# Mutating a nanobody against a Streptomyces DUF2283 protein

The starting design is a nanobody that sits against the strands and neighbouring loops of its target, a DUF2283 domain-containing protein from Streptomyces. All structures here are computed, and every outcome is a prediction drawn from a modelled interface rather than a measurement.

Target sequence: MSPLRYELVFSDDTGTTEDVVVVERTPLTGSGGHPVYADPTGIIRAEISDRDEVRILATGAHQEVSRQVRARALPDPEPEDPSSAAA

Starting nanobody: EVQLLESGGGEVQPGGSLRLSCAASGFTFSDYAMSWYRQAPGKQREWVSVIFPSGLTFYAESVKGRFTISRDNAKNTLYLQMSSLRAEDTAVYYCARDGSRGTLSPPDSWGQGTLVTVKP

The two are predicted to dock like this:
């Protein structure tokens, strides 16, 4: 049961700031057998394992060597429909 | 109100270079990811490049190695250095603000564009 959404956090190794990209699960599966996630623009795509390990898929490749990326699962949207209840 | 004003377009020979600028106002420029898009005649607008507040960059495959996006947060200005220009780079180039602080989202503000023509 994979999370519906993750934050991908890109850290500058000299950086005082982090860039965060929210990605959502797609129906696709990466070559490692894990779900593919994408941001709303489709520019950033990642395969994310069930241990939150990230592989960036759809980038210009060599530009990413100097940056660290990690994934942090976001809570699924709350299931408001059943309000319930314990029943 | 968000304003984005592109400049630096013009005619150039194949193999030539141009530098586009985008002056931004009406928002805290340094908090946003900024993008360049382009639209060739008769074609859909396509993404070219994005730069994040920290300087992290991504490029469309068709321009990688030839174009460099950069920003100067002190001057509220976004740049696109284009080199090795080809006829297929002929388009109106648009500056776009995408994403709010710390995230990437579809652009919500656009400039009026600057025309780049690569003459055969």
């Amino acid at each position: 049961m994979s999370p519906l959404r993750y934050e991908l956090v890109f850290s500058d190794d000299t950086g005082t700031t982090e860039d965060v990209v929210v990605v959502e699960r797609t129906p696709l599966t990466g070559s490692g057998g894990h779900p593919v996630y994408a941001d709303p623009t489709g520019i950033i795509r990642a395969e994310i394992s069930d241990r939150d390990e990230v592989r960036i898929l759809a980038t210009g490749a060599h530009q990413e060597v100097s940056r660290q990326v990690r994934a942090r699962a976001l809570p699924d949207p709350e299931p408001e429909d059943p309000s319930s209840a314990a029943a | 109100e968000v304003q984005l004003l592109e400049s630096g377009g013009g005619e150039v020979q194949p193999g030539g270079s141009l530098r586009l600028s985008c002056a931004a106002s009406g928002f805290t420029f340094s908090d946003y990811a900024m993008s360049w898009y382009r639209q060739a005649p008769g074609k859909q607008r396509e993404w070219v490049s994005v730069i994040f507040p920290s300087g992290l960059t991504f490029y469309a495959e068709s321009v990688k190695g030839r174009f460099t996006i950069s920003r100067d947060n002190a001057k509220n200005t976004l740049y696109l250095q284009m080199s090795s220009l080809r006829a297929e780079d002929t388009a109106v180039y648009y500056c776009a603000r995408d994403g709010s602080r710390g995230t990437l989202s579809p652009p919500d503000s656009w400039g009026q564009g600057t025309l780049v023509t690569v003459k055969p």

Numbering runs sequentially along each chain, with no antibody scheme. In the binder's CDR2, Phe52 lies on target Asp19, Val21 and Ile44, while Ser54 hydrogen-bonds to target Asp19 and Arg67. Binder Leu56 meets target Phe10 and Arg67, and binder Phe58 meets target Phe10 and Ile44. From CDR3, Leu104 covers target Val21, Ile43 and Ile44, and Pro106 rests on target Thr41. Framework residues Trp47 and Lys64 reach target Ile43 and Gly60, respectively.

Each mutant is made from the working design, the best so far, and compared with it.

## Edges of CDR2 and CDR3

Binder Thr103 to Ser is predicted to be tolerated, with no clear change, and is not kept. Threonine only grazes target Val20, Val21 and Val22, and serine grazes Val20. The missing methyl group probably has little to contribute in this pose.

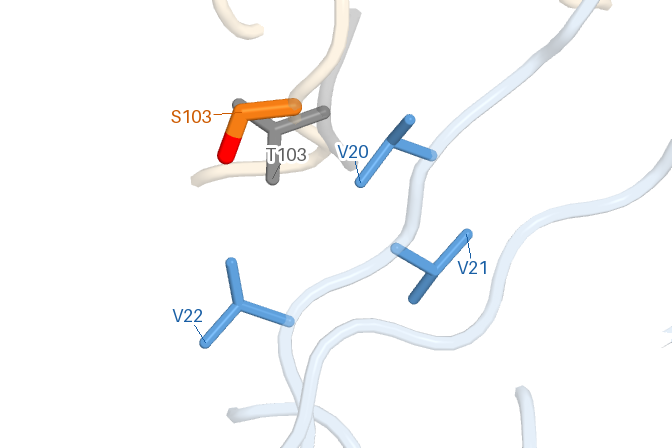
Binder Thr103 to Ser, with the old side chain in gray, the new one in orange, and target Val20, Val21 and Val22 in blue. Here and below, any dashes link polar atoms that lie close in one sampled model; the discussion ignores those that don't recur across predictions.

With binder Thr57 changed to His, the mutant ranks about level, so Thr57 stays. Histidine settles against target Glu64, where threonine only brushes Gln63 and Glu64, and binder Thr103 gains a hydrogen bond to the backbone of target Val22. The added contacts bring no evident benefit.

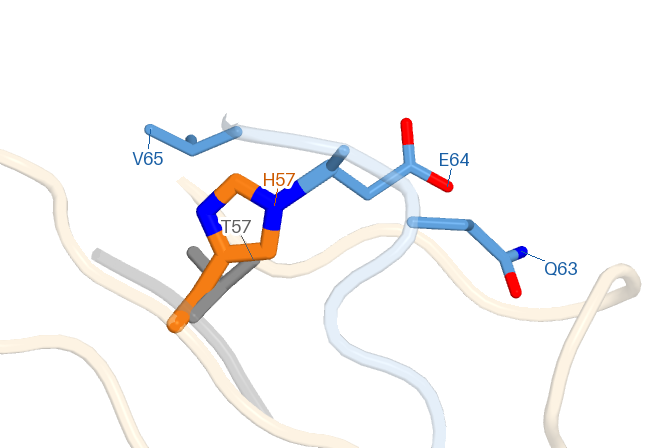
Binder Thr57 to His, beside target Gln63, Glu64 and Val65.

Binder Ser105 to Phe is predicted to boost binding. Serine hardly reaches target Thr41, whereas the phenyl ring lies against target Pro40. Aromatic rings pair well with proline's nonpolar ring, which plausibly explains the gain. Phe105 enters the working design.

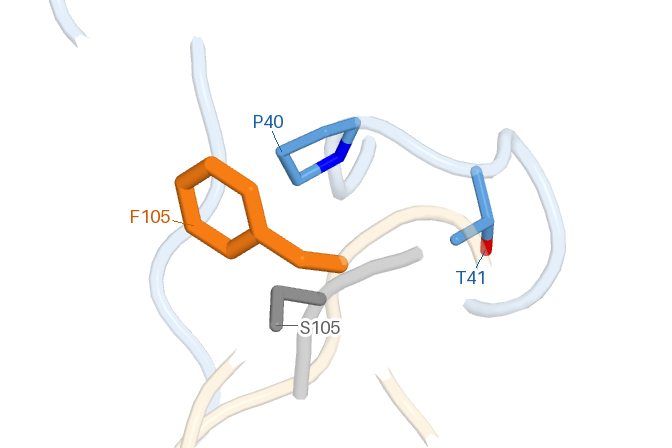
Binder Ser105 to Phe, beside target Pro40 and Thr41.

## Around target Phe10 and Pro40

Binder Leu56 to Val makes the modelled interaction weaker, and leucine stays. Valine still touches target Phe10 and Arg67, but binder Ser54 loses a hydrogen bond to that arginine, and binder Phe105 leaves target Pro40. The shorter, beta-branched side chain may keep its partners only by shifting the binder.

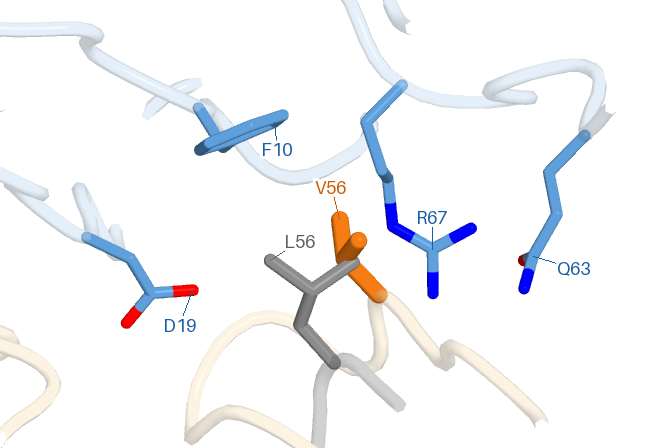
Binder Leu56 to Val, among target Phe10, Asp19, Gln63 and Arg67.

Changing binder Pro106 to Tyr is predicted to be severely damaging, and the mutation is dropped. Proline fits against target Pro40 and Thr41, while the mutant has no reliable placement from which to read contacts. Tyrosine may be too bulky, or CDR3 may depend on proline's restricted backbone.

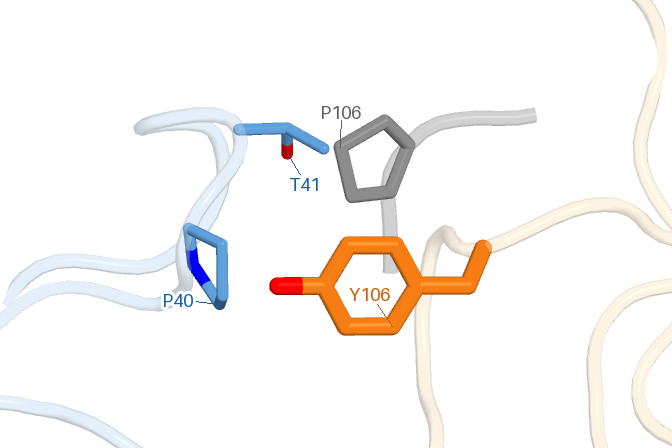
Binder Pro106 to Tyr, near target Pro40 and Thr41.

A mutant combining binder Leu56 to Gly with Thr103 to Asp ranks far lower and is set aside. Beforehand, leucine lies against target Phe10 and Arg67, and threonine skims target Val20 through Val22. Afterwards the pose is uncertain, and this pair alone cannot show which mutation is responsible.

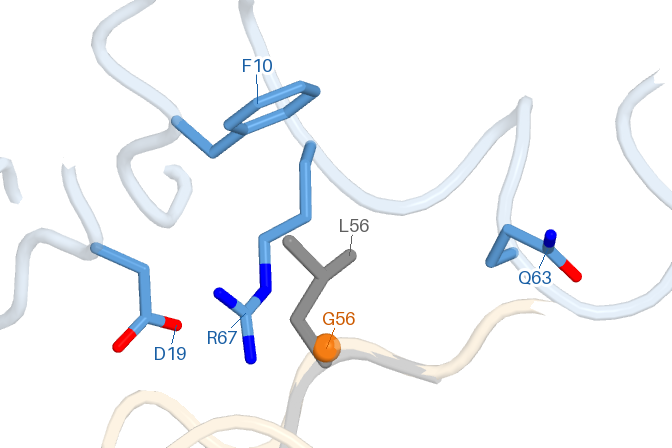
Binder Leu56 to Gly in the double mutant, laid onto the earlier design's pose beside target Phe10, Asp19, Gln63 and Arg67.

With binder Leu56 to Gly alone, the modelled interface deteriorates sharply. Again no dependable pose emerges, so this mutation is enough for a large loss, and the effect of binder Asp103 remains unknown. Glycine removes the side chain that meets target Phe10 and Arg67, and it may also loosen CDR2. Leucine is retained.

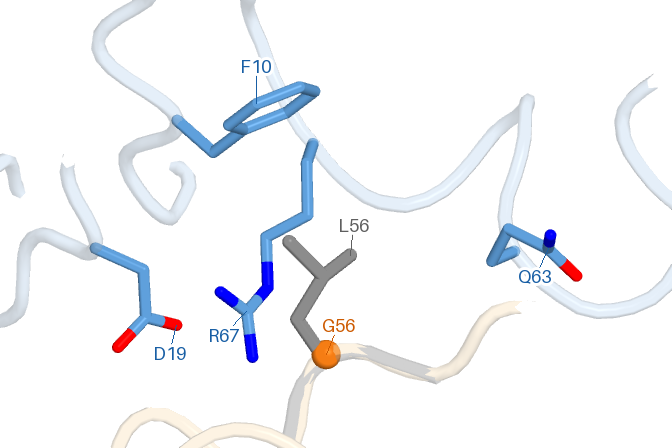
Binder Leu56 to Gly alone, laid onto the earlier design's pose beside target Phe10, Asp19, Gln63 and Arg67.

## CDR2 near target His62 and Asp19

Binder Tyr59 to Trp leaves the modelled interaction about as strong as before and is not adopted. Tyrosine lightly touches target Ala58, His62 and Gln63. Tryptophan lies along target His62, Gln63 and Glu64, with a backbone-to-backbone hydrogen bond to His62. Binder Leu56, Thr57 and Phe58 also gain contacts, so a busier interface need not rank higher.

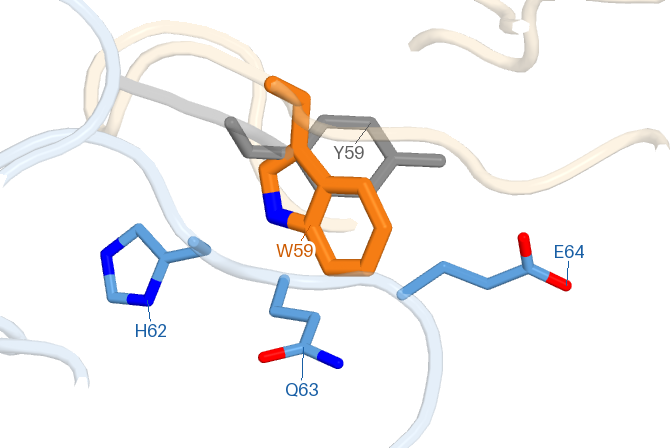
Binder Tyr59 to Trp, beside target His62, Gln63 and Glu64.

When binder Ser54 changes to Arg, the modelled interaction gets stronger. Serine's side-chain hydrogen bonds to target Asp19 and Arg67 give way to a salt bridge with Asp19 and packing against Thr17 and Asp19. The new residue's backbone bonds to target Asp19 and Arg67. The backbones of binder Gly55 and Leu56 now also bond to target Asp19, and the leucine packs against it. Surrounding this carboxylate with a positive charge and backbone donors is the likely benefit. Arg54 joins Phe105 in the working design.

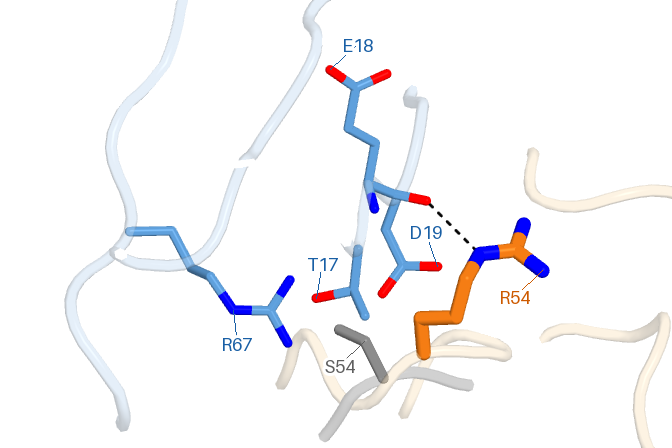
Binder Ser54 to Arg, with target Thr17, Glu18, Asp19 and Arg67.

## The surface around target Val21, Ile44 and Phe10

Binder Leu104 to Pro is predicted to diminish binding and is discarded. Leucine now contacts target Asp39, Ile43 and Ile44, whereas proline reaches only Val21. Binder Gly102 gains a backbone hydrogen bond with target Val22, and binder Phe105 picks up target Asp39 and Thr41. These apparently fail to make up for uncovering the isoleucines or constraining the loop.

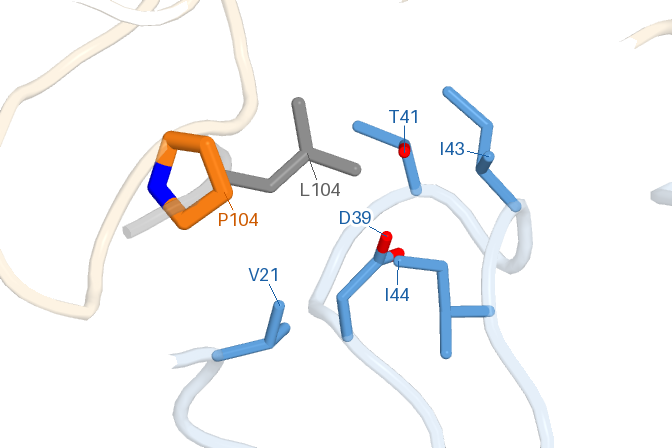
Binder Leu104 to Pro, among target Val21, Asp39, Thr41, Ile43 and Ile44.

Binder Phe52 to Asn, together with Thr103 to Leu, makes the modelled interaction much weaker. In the working design, phenylalanine covers target Asp19, Val21 and Ile44, while threonine touches target Val22 and bonds to its backbone. The mutant cannot be placed with confidence. Losing either the ring or the hydroxyl could matter, and neither mutation is kept.

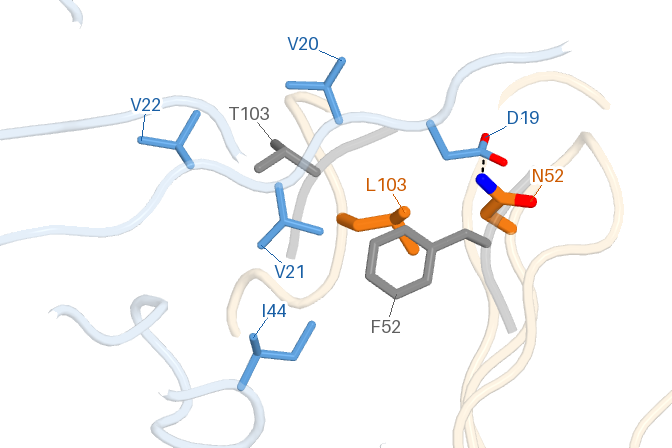
Binder Phe52 to Asn and Thr103 to Leu, with target Asp19, Val20, Val21, Val22 and Ile44.

The binder Phe52 to Ser mutant ranks far lower, so phenylalanine remains. Serine touches and hydrogen-bonds to target Asp19 but gives up Val21 and Ile44. Binder Gly55 and Leu56 also lose their hold on target Asp19. The ring seems both to cover nonpolar surface and to support the CDR2 turn, jobs that a small polar group is poorly suited for.

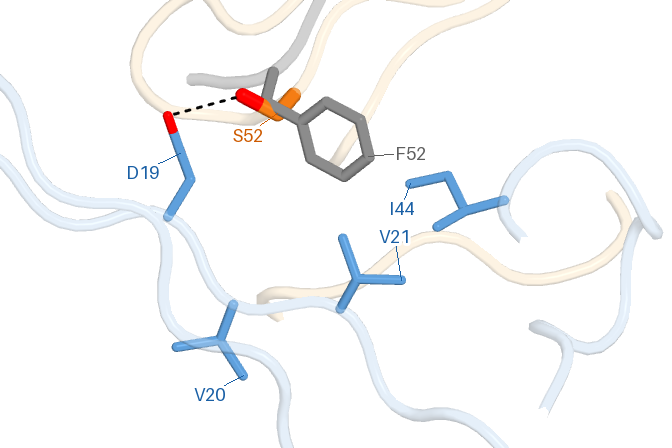
Binder Phe52 to Ser, with target Asp19, Val20, Val21 and Ile44.

Binder Leu56 to Arg is predicted to diminish binding greatly and is rejected. Arginine keeps the contacts with target Phe10 and Asp19 but loses Gln63 and Arg67. Binder Trp47 and Phe58 come away from target Ala61 and Gln63, respectively, and binder Arg54 loses its backbone bond to target Arg67. Repulsion from that target arginine may contribute. Taken with valine and glycine, the result suggests a site suited to a nonpolar side chain of leucine's size.

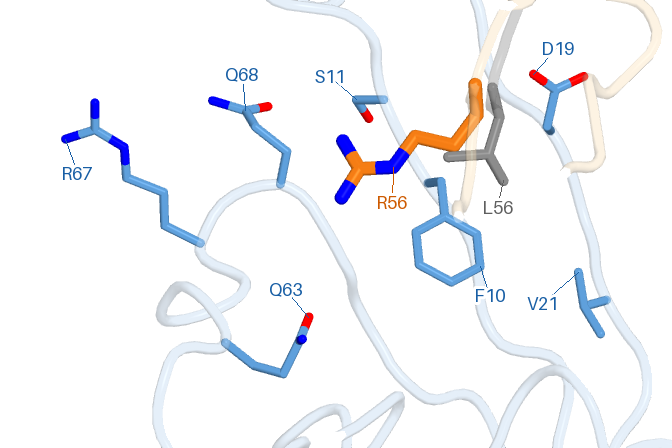
Binder Leu56 to Arg, with nearby target residues including Phe10, Asp19, Gln63 and Arg67.

## Along the CDR3 loop and the CDR2 turn

Pairing binder Thr103 to Lys with Phe105 to Glu is predicted to be damaging, and the working design stands. Lysine still touches target Val22, but lacks threonine's hydrogen bond and brings a positive charge near target Arg5. Glutamate gives up the ring's contact with target Pro40 and only skims Thr41, from which binder Pro106 also withdraws. Charge repulsion and lost packing are both plausible causes, and the pair does not separate them.

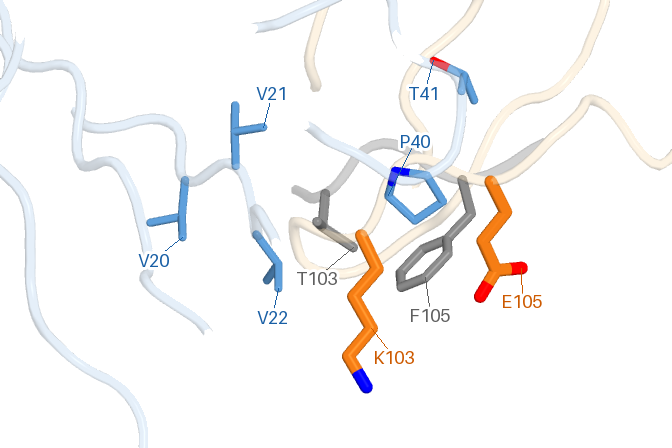
Binder Thr103 to Lys and Phe105 to Glu, with target Val20, Val21, Val22, Pro40 and Thr41.

With binder Pro53 to Gly and Arg54 to Tyr, the modelled interface deteriorates, so neither is carried forward. Position 53 scarcely meets target Asp19 in either form. Tyrosine preserves arginine's packing and backbone bonds but cannot form its salt bridge. Elsewhere, binder Gly102 gains a backbone bond with target Val22, and binder Pro106 leaves target Thr41. The lost charge is a reasonable explanation, although glycine's flexibility could also contribute.

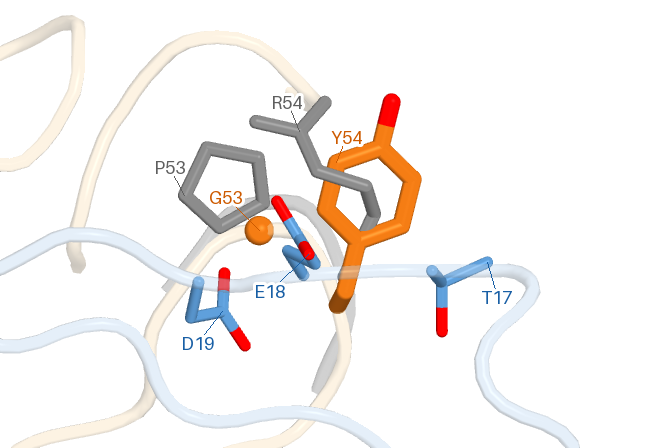
Binder Pro53 to Gly and Arg54 to Tyr, beside target Thr17, Glu18 and Asp19.

With binder Asp98 to Ser and Ser100 to Arg, the modelled interface improves. Neither position has a steady contact with the target before or after. Nearby, binder Gly102 gains a backbone-to-backbone hydrogen bond with target Val22, binder Thr103 reaches target Pro40, and binder Pro106 leaves target Thr41. The effect may be indirect, through the shape or charge of CDR3, and cannot be assigned to either mutation alone. Both enter the working design.

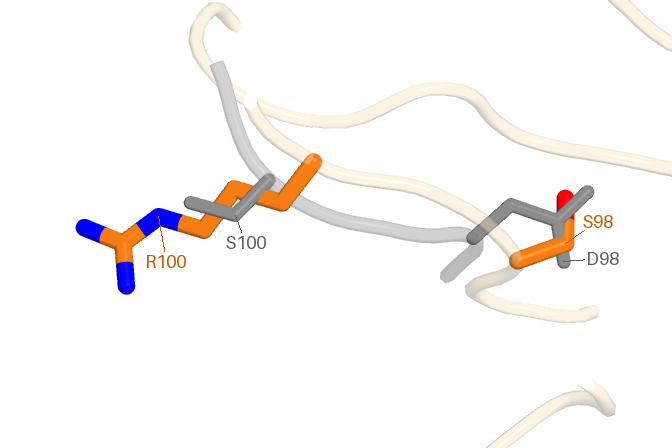
Binder Asp98 to Ser and Ser100 to Arg, with no target residue close enough to be drawn.

## Between target Phe10, Ile44 and His62

Binder Phe58 to Val makes the modelled interaction weaker and is not kept. The ring spans target Phe10, Ile44, Ala61, His62 and Gln63, while valine meets only Ile43 and Gln63. Binder Arg54 touches target Asp19 but loses the salt bridge, and binder Thr103 and Leu104 leave target Pro40 and Ile44, respectively. Valine is probably too small to bridge this surface.

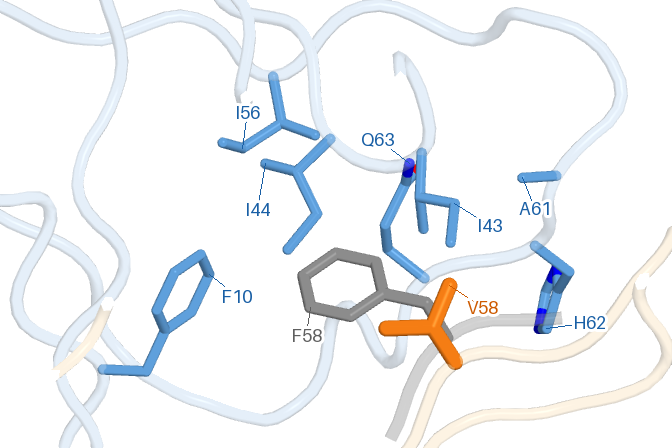
Binder Phe58 to Val, among target Phe10, Ile43, Ile44, Ile56, Ala61, His62 and Gln63.

Binder Phe58 to Tyr is predicted to be tolerated, with about the same rank, so phenylalanine stays. Tyrosine trades target Phe10 for Ile43 and keeps the ring's other partners. Binder Arg54 gains contact with target Glu18, and binder Glu61 forms a backbone bond with target Gly60. Binder Thr103 and Leu104 lose the same contacts as with valine. The comparison suggests that aromatic bulk matters here and that a hydroxyl can be accommodated.

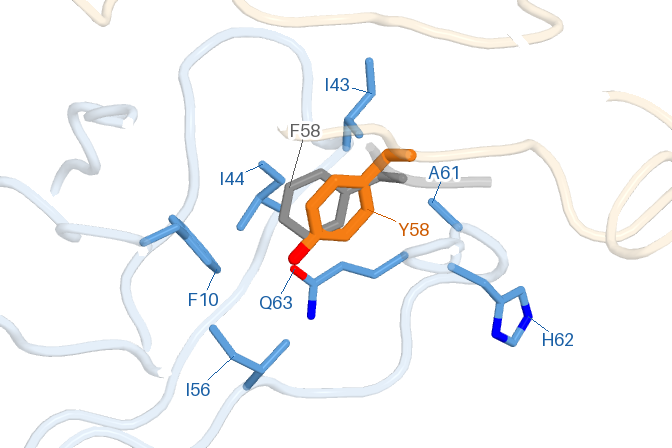
Binder Phe58 to Tyr, among target Phe10, Ile43, Ile44, Ile56, Ala61, His62 and Gln63.

## The whole interface

The best design overall carries Ser54 to Arg, Asp98 to Ser, Ser100 to Arg and Ser105 to Phe. It ranks far higher than the starting design, and its interface is predicted with confidence.

Final nanobody: EVQLLESGGGEVQPGGSLRLSCAASGFTFSDYAMSWYRQAPGKQREWVSVIFPRGLTFYAESVKGRFTISRDNAKNTLYLQMSSLRAEDTAVYYCARSGRRGTLFPPDSWGQGTLVTVKP

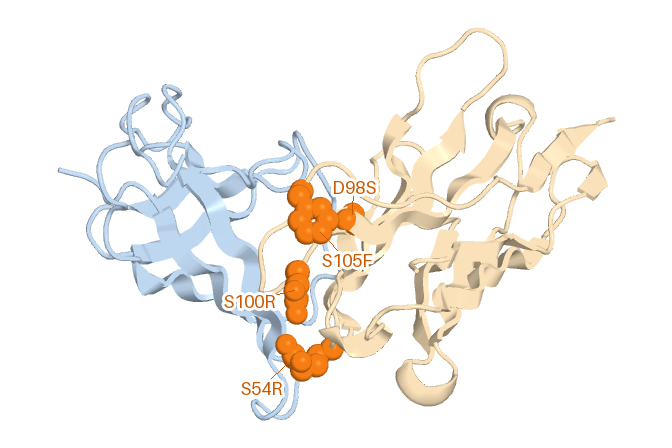
The final complex, with the target in pale blue, the binder in pale orange, and side chains that differ from the start as orange spheres.

Against this target, the predictions favor a nonpolar core over target Phe10, Val21, Ile43 and Ile44. The binder supplies it with phenylalanine at 52, leucine at 56 and 104, and phenylalanine or tyrosine at 58, flanked by framework Trp47. Next to that core, they favor arginine at binder position 54, where it pairs with target Asp19 while the CDR2 backbone hydrogen-bonds to the same residue.

In CDR3, the predictions favor keeping Pro106 and taking Ser98 and Arg100 together. They also favor phenylalanine at 105, although its packing against target Pro40 is not among the final design's main contacts. Binder positions 57, 59 and 103 accept histidine, tryptophan and serine, respectively, without clear gain.

The predictions argue against shrinking the binder's core side chains, or placing a small polar residue at 52, arginine at 56, proline at 104 or tyrosine at 106. In these models, extra hydrogen bonds at the edge do not make up for lost nonpolar packing at the centre.